# Substitutions in an antibody Fv against a GYD family protein

Target, a GYD family protein: MPHYVALLNWTEQGIRSVKETVKRAENAKAMARKLGGKLDVWYTMGKHDIVSIIEMPSDEAYNKFAVWLGSQGNVRTTTLKAWPQEEMSKIIDGLP

Starting Fv, numbered sequentially along each chain: VH: EVQLEESGGGLVTPGGSLRLSCAASGYIDSDDLGSWVRQTPEKRLEWVAFISDSGLVTSYPDTVKGRFTISRDDAKNTLYLQMSSLQSEDTAMYYCTRLGFKNSFYWGRGTTLTVSS VL: QAVVTQESALTTSPGETVTLTCRSSTGAVTASDVPNWVQEKPDHLFTGLIGATSNRAAGVPVRFSGSLIGGKAALTITGAQTEDEAIYFCALEGATDSVFGGGTKLTVL

Modelled complex:
Amino acid sequence: MPHYVALLNWTEQGIRSVKETVKRAENAKAMARKLGGKLDVWYTMGKHDIVSIIEMPSDEAYNKFAVWLGSQGNVRTTTLKAWPQEEMSKIIDGLP
Amino acid sequence: EVQLEESGGGLVTPGGSLRLSCAASGYIDSDDLGSWVRQTPEKRLEWVAFISDSGLVTSYPDTVKGRFTISRDDAKNTLYLQMSSLQSEDTAMYYCTRLGFKNSFYWGRGTTLTVSS
Amino acid sequence: QAVVTQESALTTSPGETVTLTCRSSTGAVTASDVPNWVQEKPDHLFTGLIGATSNRAAGVPVRFSGSLIGGKAALTITGAQTEDEAIYFCALEGATDSVFGGGTKLTVL
């Protein structure tokens, strides 16, 4: 199953209503589950406000989730496609 | 294999209260979403309650909001539906559902509620 | 709130391909509506078939597939079998809510 690292920053709307962030994150977890995946949520200090590790059944499912999340208007997402060590090992074994 | 078994249905007079339980046997391999869905005598399916994996978020349609309360006890692997101020329109077969990781999509066998004077 | 509409009944024959559809009153069904499909067989036996438009649940035969066609969610049974005679419900999902269609009675003769 594909993995992603999402780096998130609150929009103006998102930070103005930050008291709702835990409920919004729970709603995002539920939507990810309904799209066949799961996500973790970590609130971070620094350049980004939230970091998530996300599993989704496909790049298309991830994009559906990311667009839905963005449409809520509370965060902007920078996406890194990611491979766990076990999957990276398979890539290494396949090198010419 | 996961099986969901509802219990607690029965005959209740209008205005009455009842608590449904839904025990899961077997392992659900991720934290899961819980729901209750009812099938009316007209064979329509209506969602009536949702609970998030942590239990922090619950949601209800307007038809039951304020009268129904979903809860979960993860130590017992059980969902509950507390129903109050029951009306004849609440007569239905009640199913619990659970949605886990990788399309682990479970329905119970149902329990009947009849609201009649 | 959205009204979700399905064909009330369809008839097919063994070996035929049949497609059931699921329409929303609020507009075209998209992946963001998270369409899913459940099967009801006699004695109140409900089985989840398809989640998130096209994700087949574990143990569901490969002849069942889900898609978006023409602004509708679709359940396609490729090579229908007599045991596929059932009522099929679609649901459209928000993050914390669901709306079910009225169900399609599929007869396999």

All structures and binding outcomes here were predicted by computation, not measured.

## Trial 1: heavy V57→G

Heavy V57→G, in CDR-H2, reduced predicted binding. The valine had rested against target K23 and E26 on a helix, and the variant could not be placed reliably. Glycine removes that nonpolar surface and loosens the backbone, either of which could explain the loss.

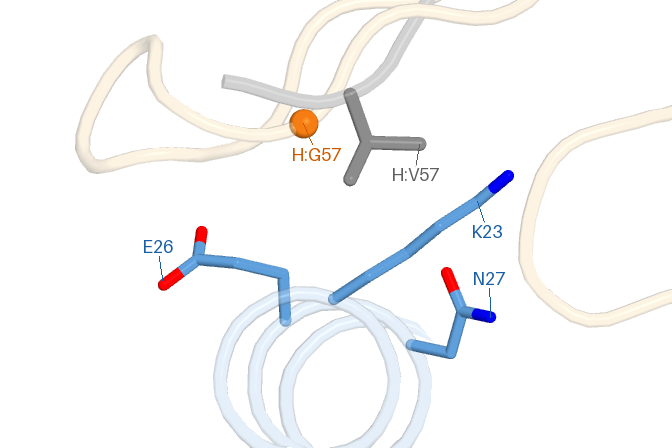
Heavy V57→G beside target K23, E26 and N27, with the old side chain gray, the new one orange and target residues blue. These views use one predicted model apiece and draw its polar contacts as dashes; only those that persist from model to model count as bonds in the text.

## Trial 2: heavy S30→G + light G94→H

The modelled interaction got weaker with heavy S30→G + light G94→H. In CDR-H1, S30 had only grazed target R33, while in CDR-L3 the G94 backbone had hydrogen-bonded to target K34. No dependable binding arrangement emerged. Histidine may have crowded a site suited to glycine, but the substitutions were not tested separately.

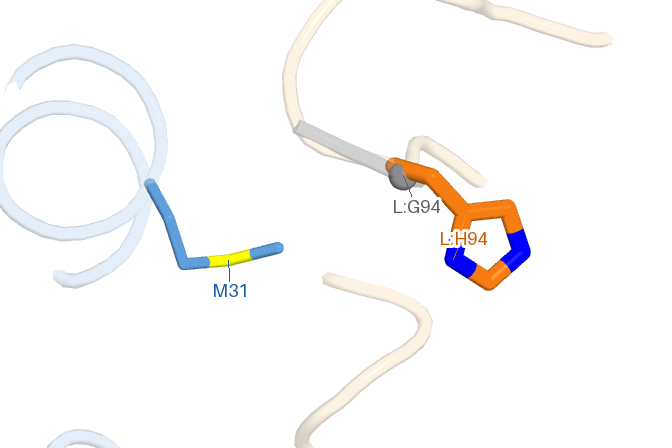
Light G94→H near target M31.

## Trial 3: heavy F50→A

Heavy F50→A, in CDR-H2, greatly reduced predicted binding. The phenylalanine had made only marginal contact with target A30 and K34, yet without it the complex became uncertain. So little contact does not explain the loss; the ring may have supported the neighbouring loops.

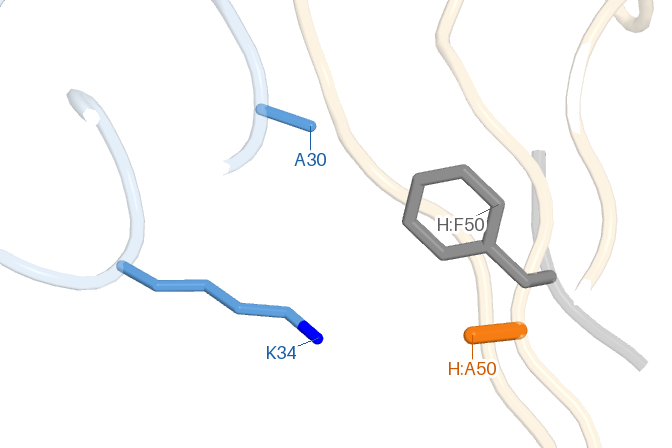
Heavy F50→A with target A30 and K34.

## Trial 4: light S98→N

With light S98→N, in CDR-L3, the modelled interface deteriorated sharply. Serine had just brushed target K34, and the variant found no convincing placement. The larger amide may have disturbed the loop around that lysine, though the contacts do not establish this.

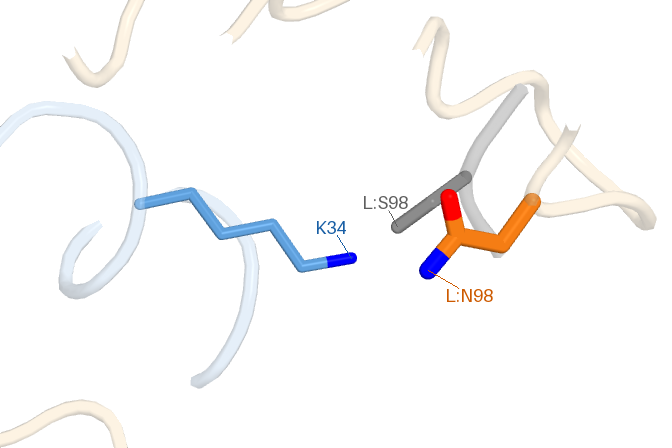
Light S98→N near target K34.

## Trial 5: heavy D53→P

Heavy D53→P, in CDR-H2, improved predicted binding. The aspartate had placed a negative charge close to target E26, whereas the neutral proline hardly met it. Elsewhere, heavy D29 gained a salt bridge to target R33, heavy F50 settled against target A30, and heavy S52 against E26. Relief of repulsion probably let the loop sit closer, perhaps aided by proline's rigidity. This variant became the parent sequence.

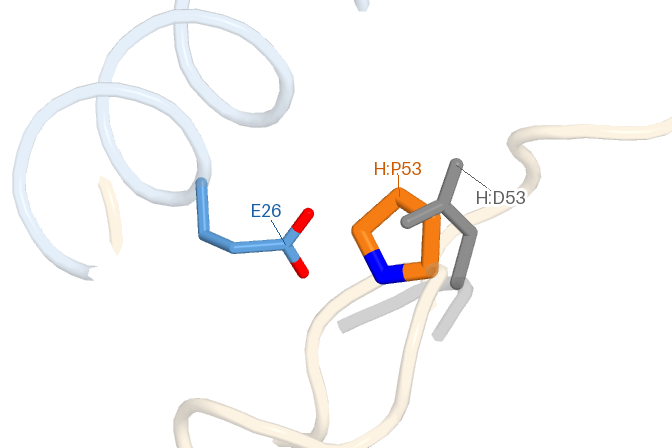
Heavy D53→P beside target E26.

## Trial 6: light A95→H

Light A95→H, in CDR-L3, was expected to hurt binding. Alanine had fitted against target N27 and M31. Histidine kept the N27 contact and the backbone hydrogen bond to target K34, but lost M31. Heavy F50 left target A30, and heavy K102 and N103 lost their hydrogen bonds to the backbone of target G36 and K34, respectively. The ring was plausibly too bulky here.

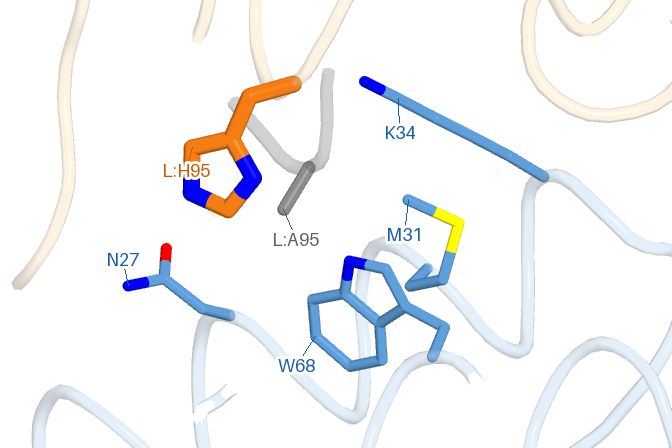
Light A95→H among target N27, M31, K34 and W68.

## Trial 7: light N55→V

Predicted binding was essentially unchanged by light N55→V, in CDR-L2. Asparagine had skimmed target L35 and P57, and valine made no persistent contact, consistent with a peripheral position. The heavy K102 and N103 hydrogen bonds disappeared again, suggesting that they were dispensable. The substitution was not kept.

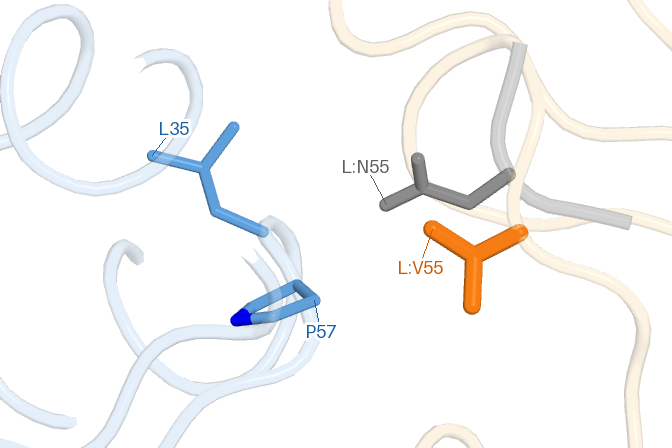
Light N55→V near target L35 and P57.

## Trial 8: light A95→M

Light A95→M weakened the modelled interaction. Methionine preserved alanine's contacts and also reached target W68, but light D97 lost its backbone hydrogen bond to target K34, and the heavy K102 and N103 bonds were also absent. Together with the histidine result, this suggested that a larger side chain at position 95 unsettles the fit, even when it touches more of the target.

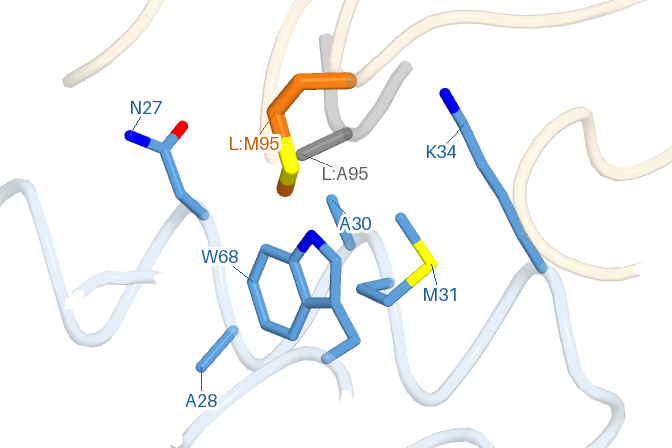
Light A95→M with target N27, M31, K34 and W68.

## Trial 9: heavy S52→K + light N55→F

Heavy S52→K + light N55→F made the modelled interaction much weaker. S52 had nestled against target E26 and hydrogen-bonded to it, while N55 had been marginal. The variant gave no trustworthy complex. Lysine complements glutamate in charge but may have been too long for this close contact. The phenylalanine could also have been responsible, since valine's tolerance says little about a large ring.

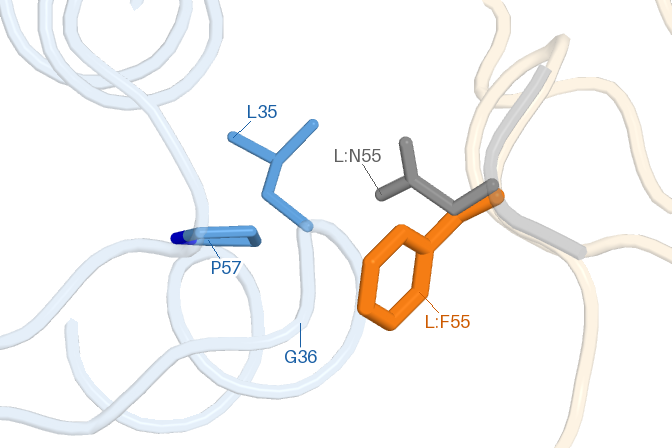
Light N55→F, laid onto the parent's pose, near target L35, G36 and P57.

## Trial 10: light E93→P

Predicted binding fell steeply with light E93→P, in CDR-L3. The glutamate had lain against target K34 and formed a salt bridge with it; with proline, the binding geometry was unresolved. Proline removes the charge and restricts the backbone, so it may also have disrupted the nearby hydrogen bonds to K34.

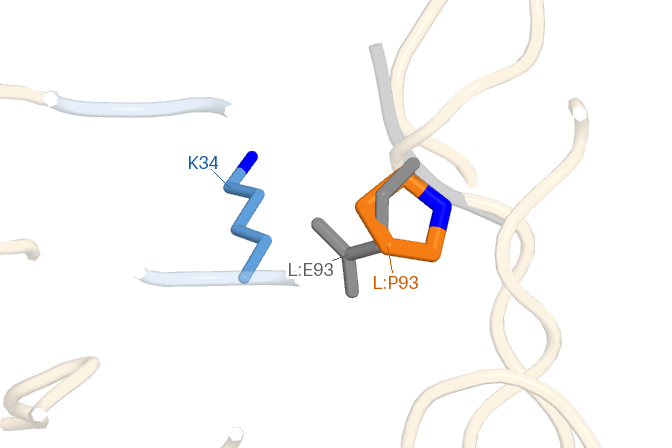
Light E93→P, laid onto the parent's pose, beside target K34.

## Trial 11: heavy D29→E + light D97→W

Heavy D29→E + light D97→W left predicted binding about the same. In CDR-H1, glutamate preserved the salt bridge to target R33. In CDR-L3, tryptophan retained the hydrogen bond to target K34, understandably, because it came from the backbone. The heavy K102 and N103 bonds and the contact of light V34 with target L35 were lost without evident cost. Neither substitution was carried forward.

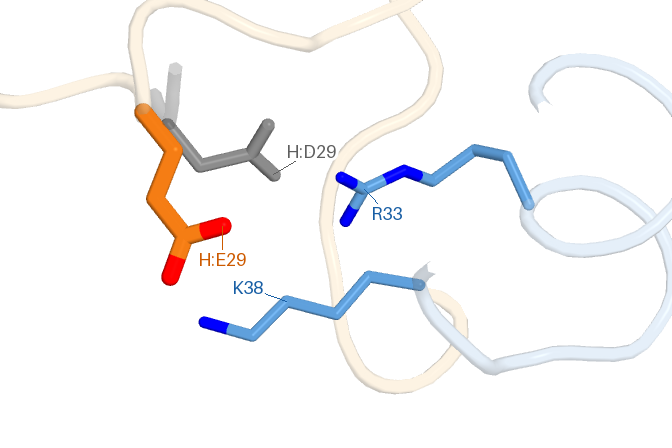
Heavy D29→E near target R33 and K38.

## Trial 12: heavy S54→P

The modelled interface deteriorated markedly with heavy S54→P, in CDR-H2. Serine had hydrogen-bonded to target E26 through both backbone and side chain. Proline, lacking an amide hydrogen and a hydroxyl, made only faint contact. The backbones of heavy L56 and V57 bonded to E26 instead, but heavy F50, S52 and K102 lost contacts, suggesting a poorer loop arrangement. Proline thus suited position 53 but not its neighbour.

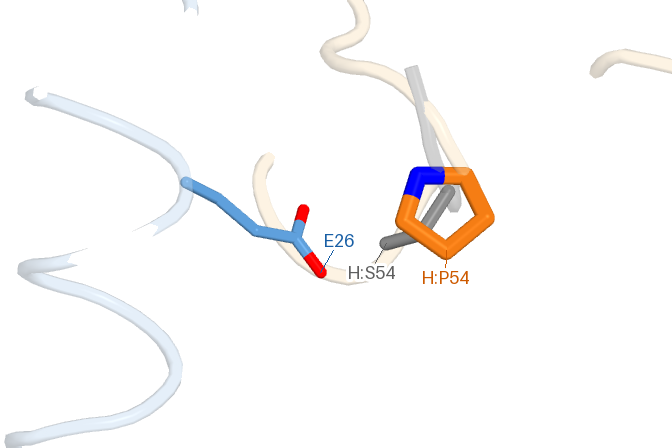
Heavy S54→P beside target E26.

## Trial 13: light A31→W

Light A31→W, in CDR-L1, strengthened the modelled interaction. Both residues lay against target K64, on a second helix, but the broad indole ring probably covered more of the lysine's aliphatic chain. The gain came despite loss of the heavy K102 and N103 bonds and the light V34 contact with target L35. W31 joined heavy P53 in the parent sequence.

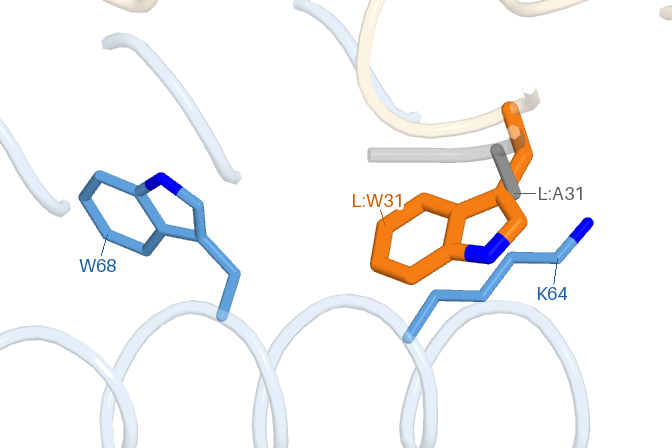
Light A31→W with target K64 and W68.

## Trial 14: heavy F101→I

Heavy F101→I, in CDR-H3, had no clear effect on predicted binding. Isoleucine kept phenylalanine's contacts with target M1 and G37 but no longer reached the strand residues K38 and E55. Heavy S30 gained a hydrogen bond to target K38 and the heavy K102 and N103 bonds returned, while heavy D31 lost a salt bridge to target K29. These changes may have offset one another. F101 was retained.

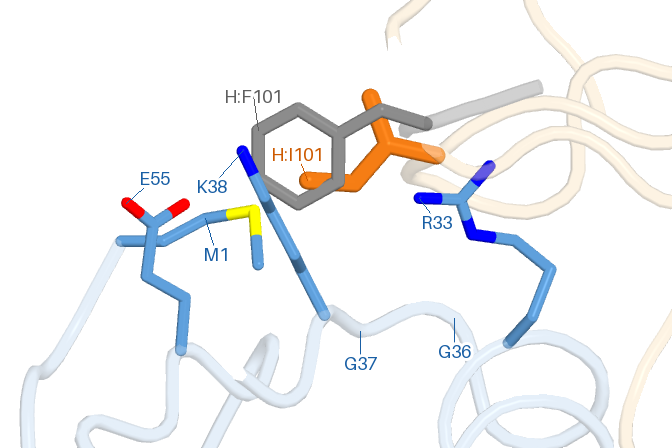
Heavy F101→I among target M1, G37, K38 and E55.

## Trial 15: heavy D31→Q + light E93→D

Predicted binding improved with heavy D31→Q + light E93→D. In CDR-H1, D31 had formed a salt bridge with target K29 but also sat near the like-charged target D40. Glutamine gave up the bridge, kept the backbone hydrogen bond to target R33, and added hydrogen bonds to D40 and the backbone of target L39. Light D93 preserved the close contact and salt bridge with target K34. Replacing repulsion with hydrogen bonding is a plausible explanation, although neither substitution was isolated. Both entered the parent sequence.

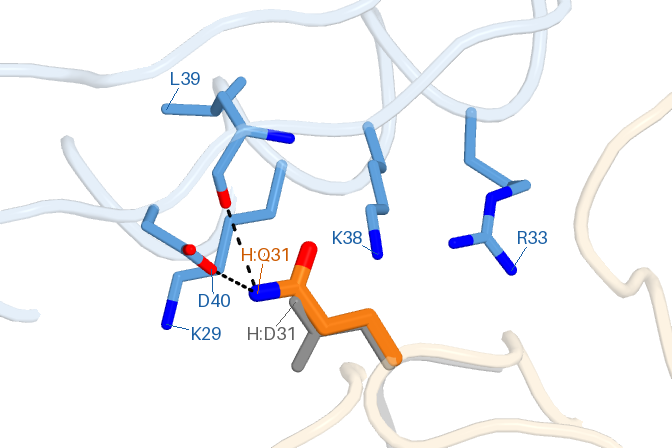
Heavy D31→Q among target K29, R33, L39 and D40.

## Trial 16: heavy S54→N

Heavy S54→N was expected to hurt binding. Asparagine maintained serine's hydrogen bonds to target E26 and pressed against that residue, but heavy L99 in CDR-H3 lost its backbone hydrogen bond to target R33. The local contacts did not explain the decline, though the larger side chain may have shifted the fit. S54 was retained.

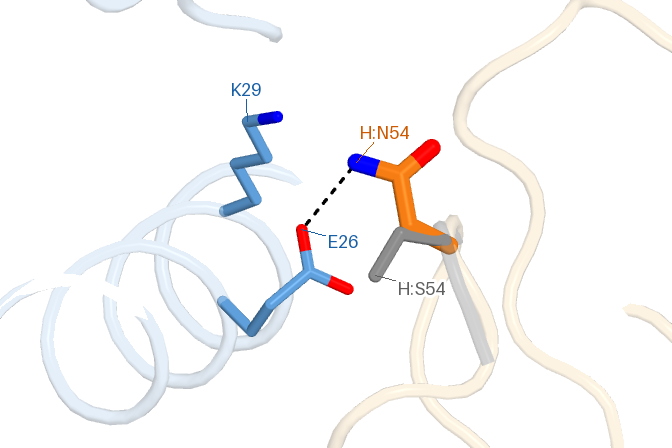
Heavy S54→N with target E26 and K29.

## The final design

The best design combined heavy D31→Q + heavy D53→P + light A31→W + light E93→D. Its interface was modelled with confidence, and its predicted binding was far better than that of the starting Fv.

Final sequence: VH: EVQLEESGGGLVTPGGSLRLSCAASGYIDSQDLGSWVRQTPEKRLEWVAFISPSGLVTSYPDTVKGRFTISRDDAKNTLYLQMSSLQSEDTAMYYCTRLGFKNSFYWGRGTTLTVSS VL: QAVVTQESALTTSPGETVTLTCRSSTGAVTWSDVPNWVQEKPDHLFTGLIGATSNRAAGVPVRFSGSLIGGKAALTITGAQTEDEAIYFCALDGATDSVFGGGTKLTVL

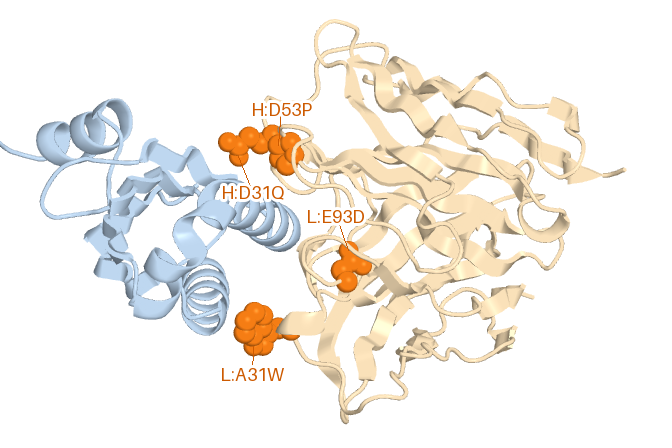
The whole final complex, with the target pale blue, the binder pale orange and side chains differing from the start as orange spheres.

## What this target wants

The predictions favored a binder fitted closely to the target helix spanning K23 to L35. Target K34 was central, engaging an acidic side chain at light 93 and the backbones of light G94, A95 and D97. Target R33 paired with an acid at heavy 29 and the backbones of heavy Q31 and L99. Target E26 was best served by small hydrogen-bond donors, heavy S52 and S54, with a neutral proline between them.

Nonpolar contacts came from heavy L33, V57 and L99 and light V34 and A52, with a hydrophobic residue at heavy 101 covering target M1 and G37. The models preferred a large aromatic at light 31 against target K64, and the best design placed a neutral amide at heavy 31 beside target D40.

The predictions argued against acids near target E26 and probably D40, enlarging light A95 or S98, replacing heavy S54 with proline or asparagine, proline at light 93, and stripping down heavy F50 or V57.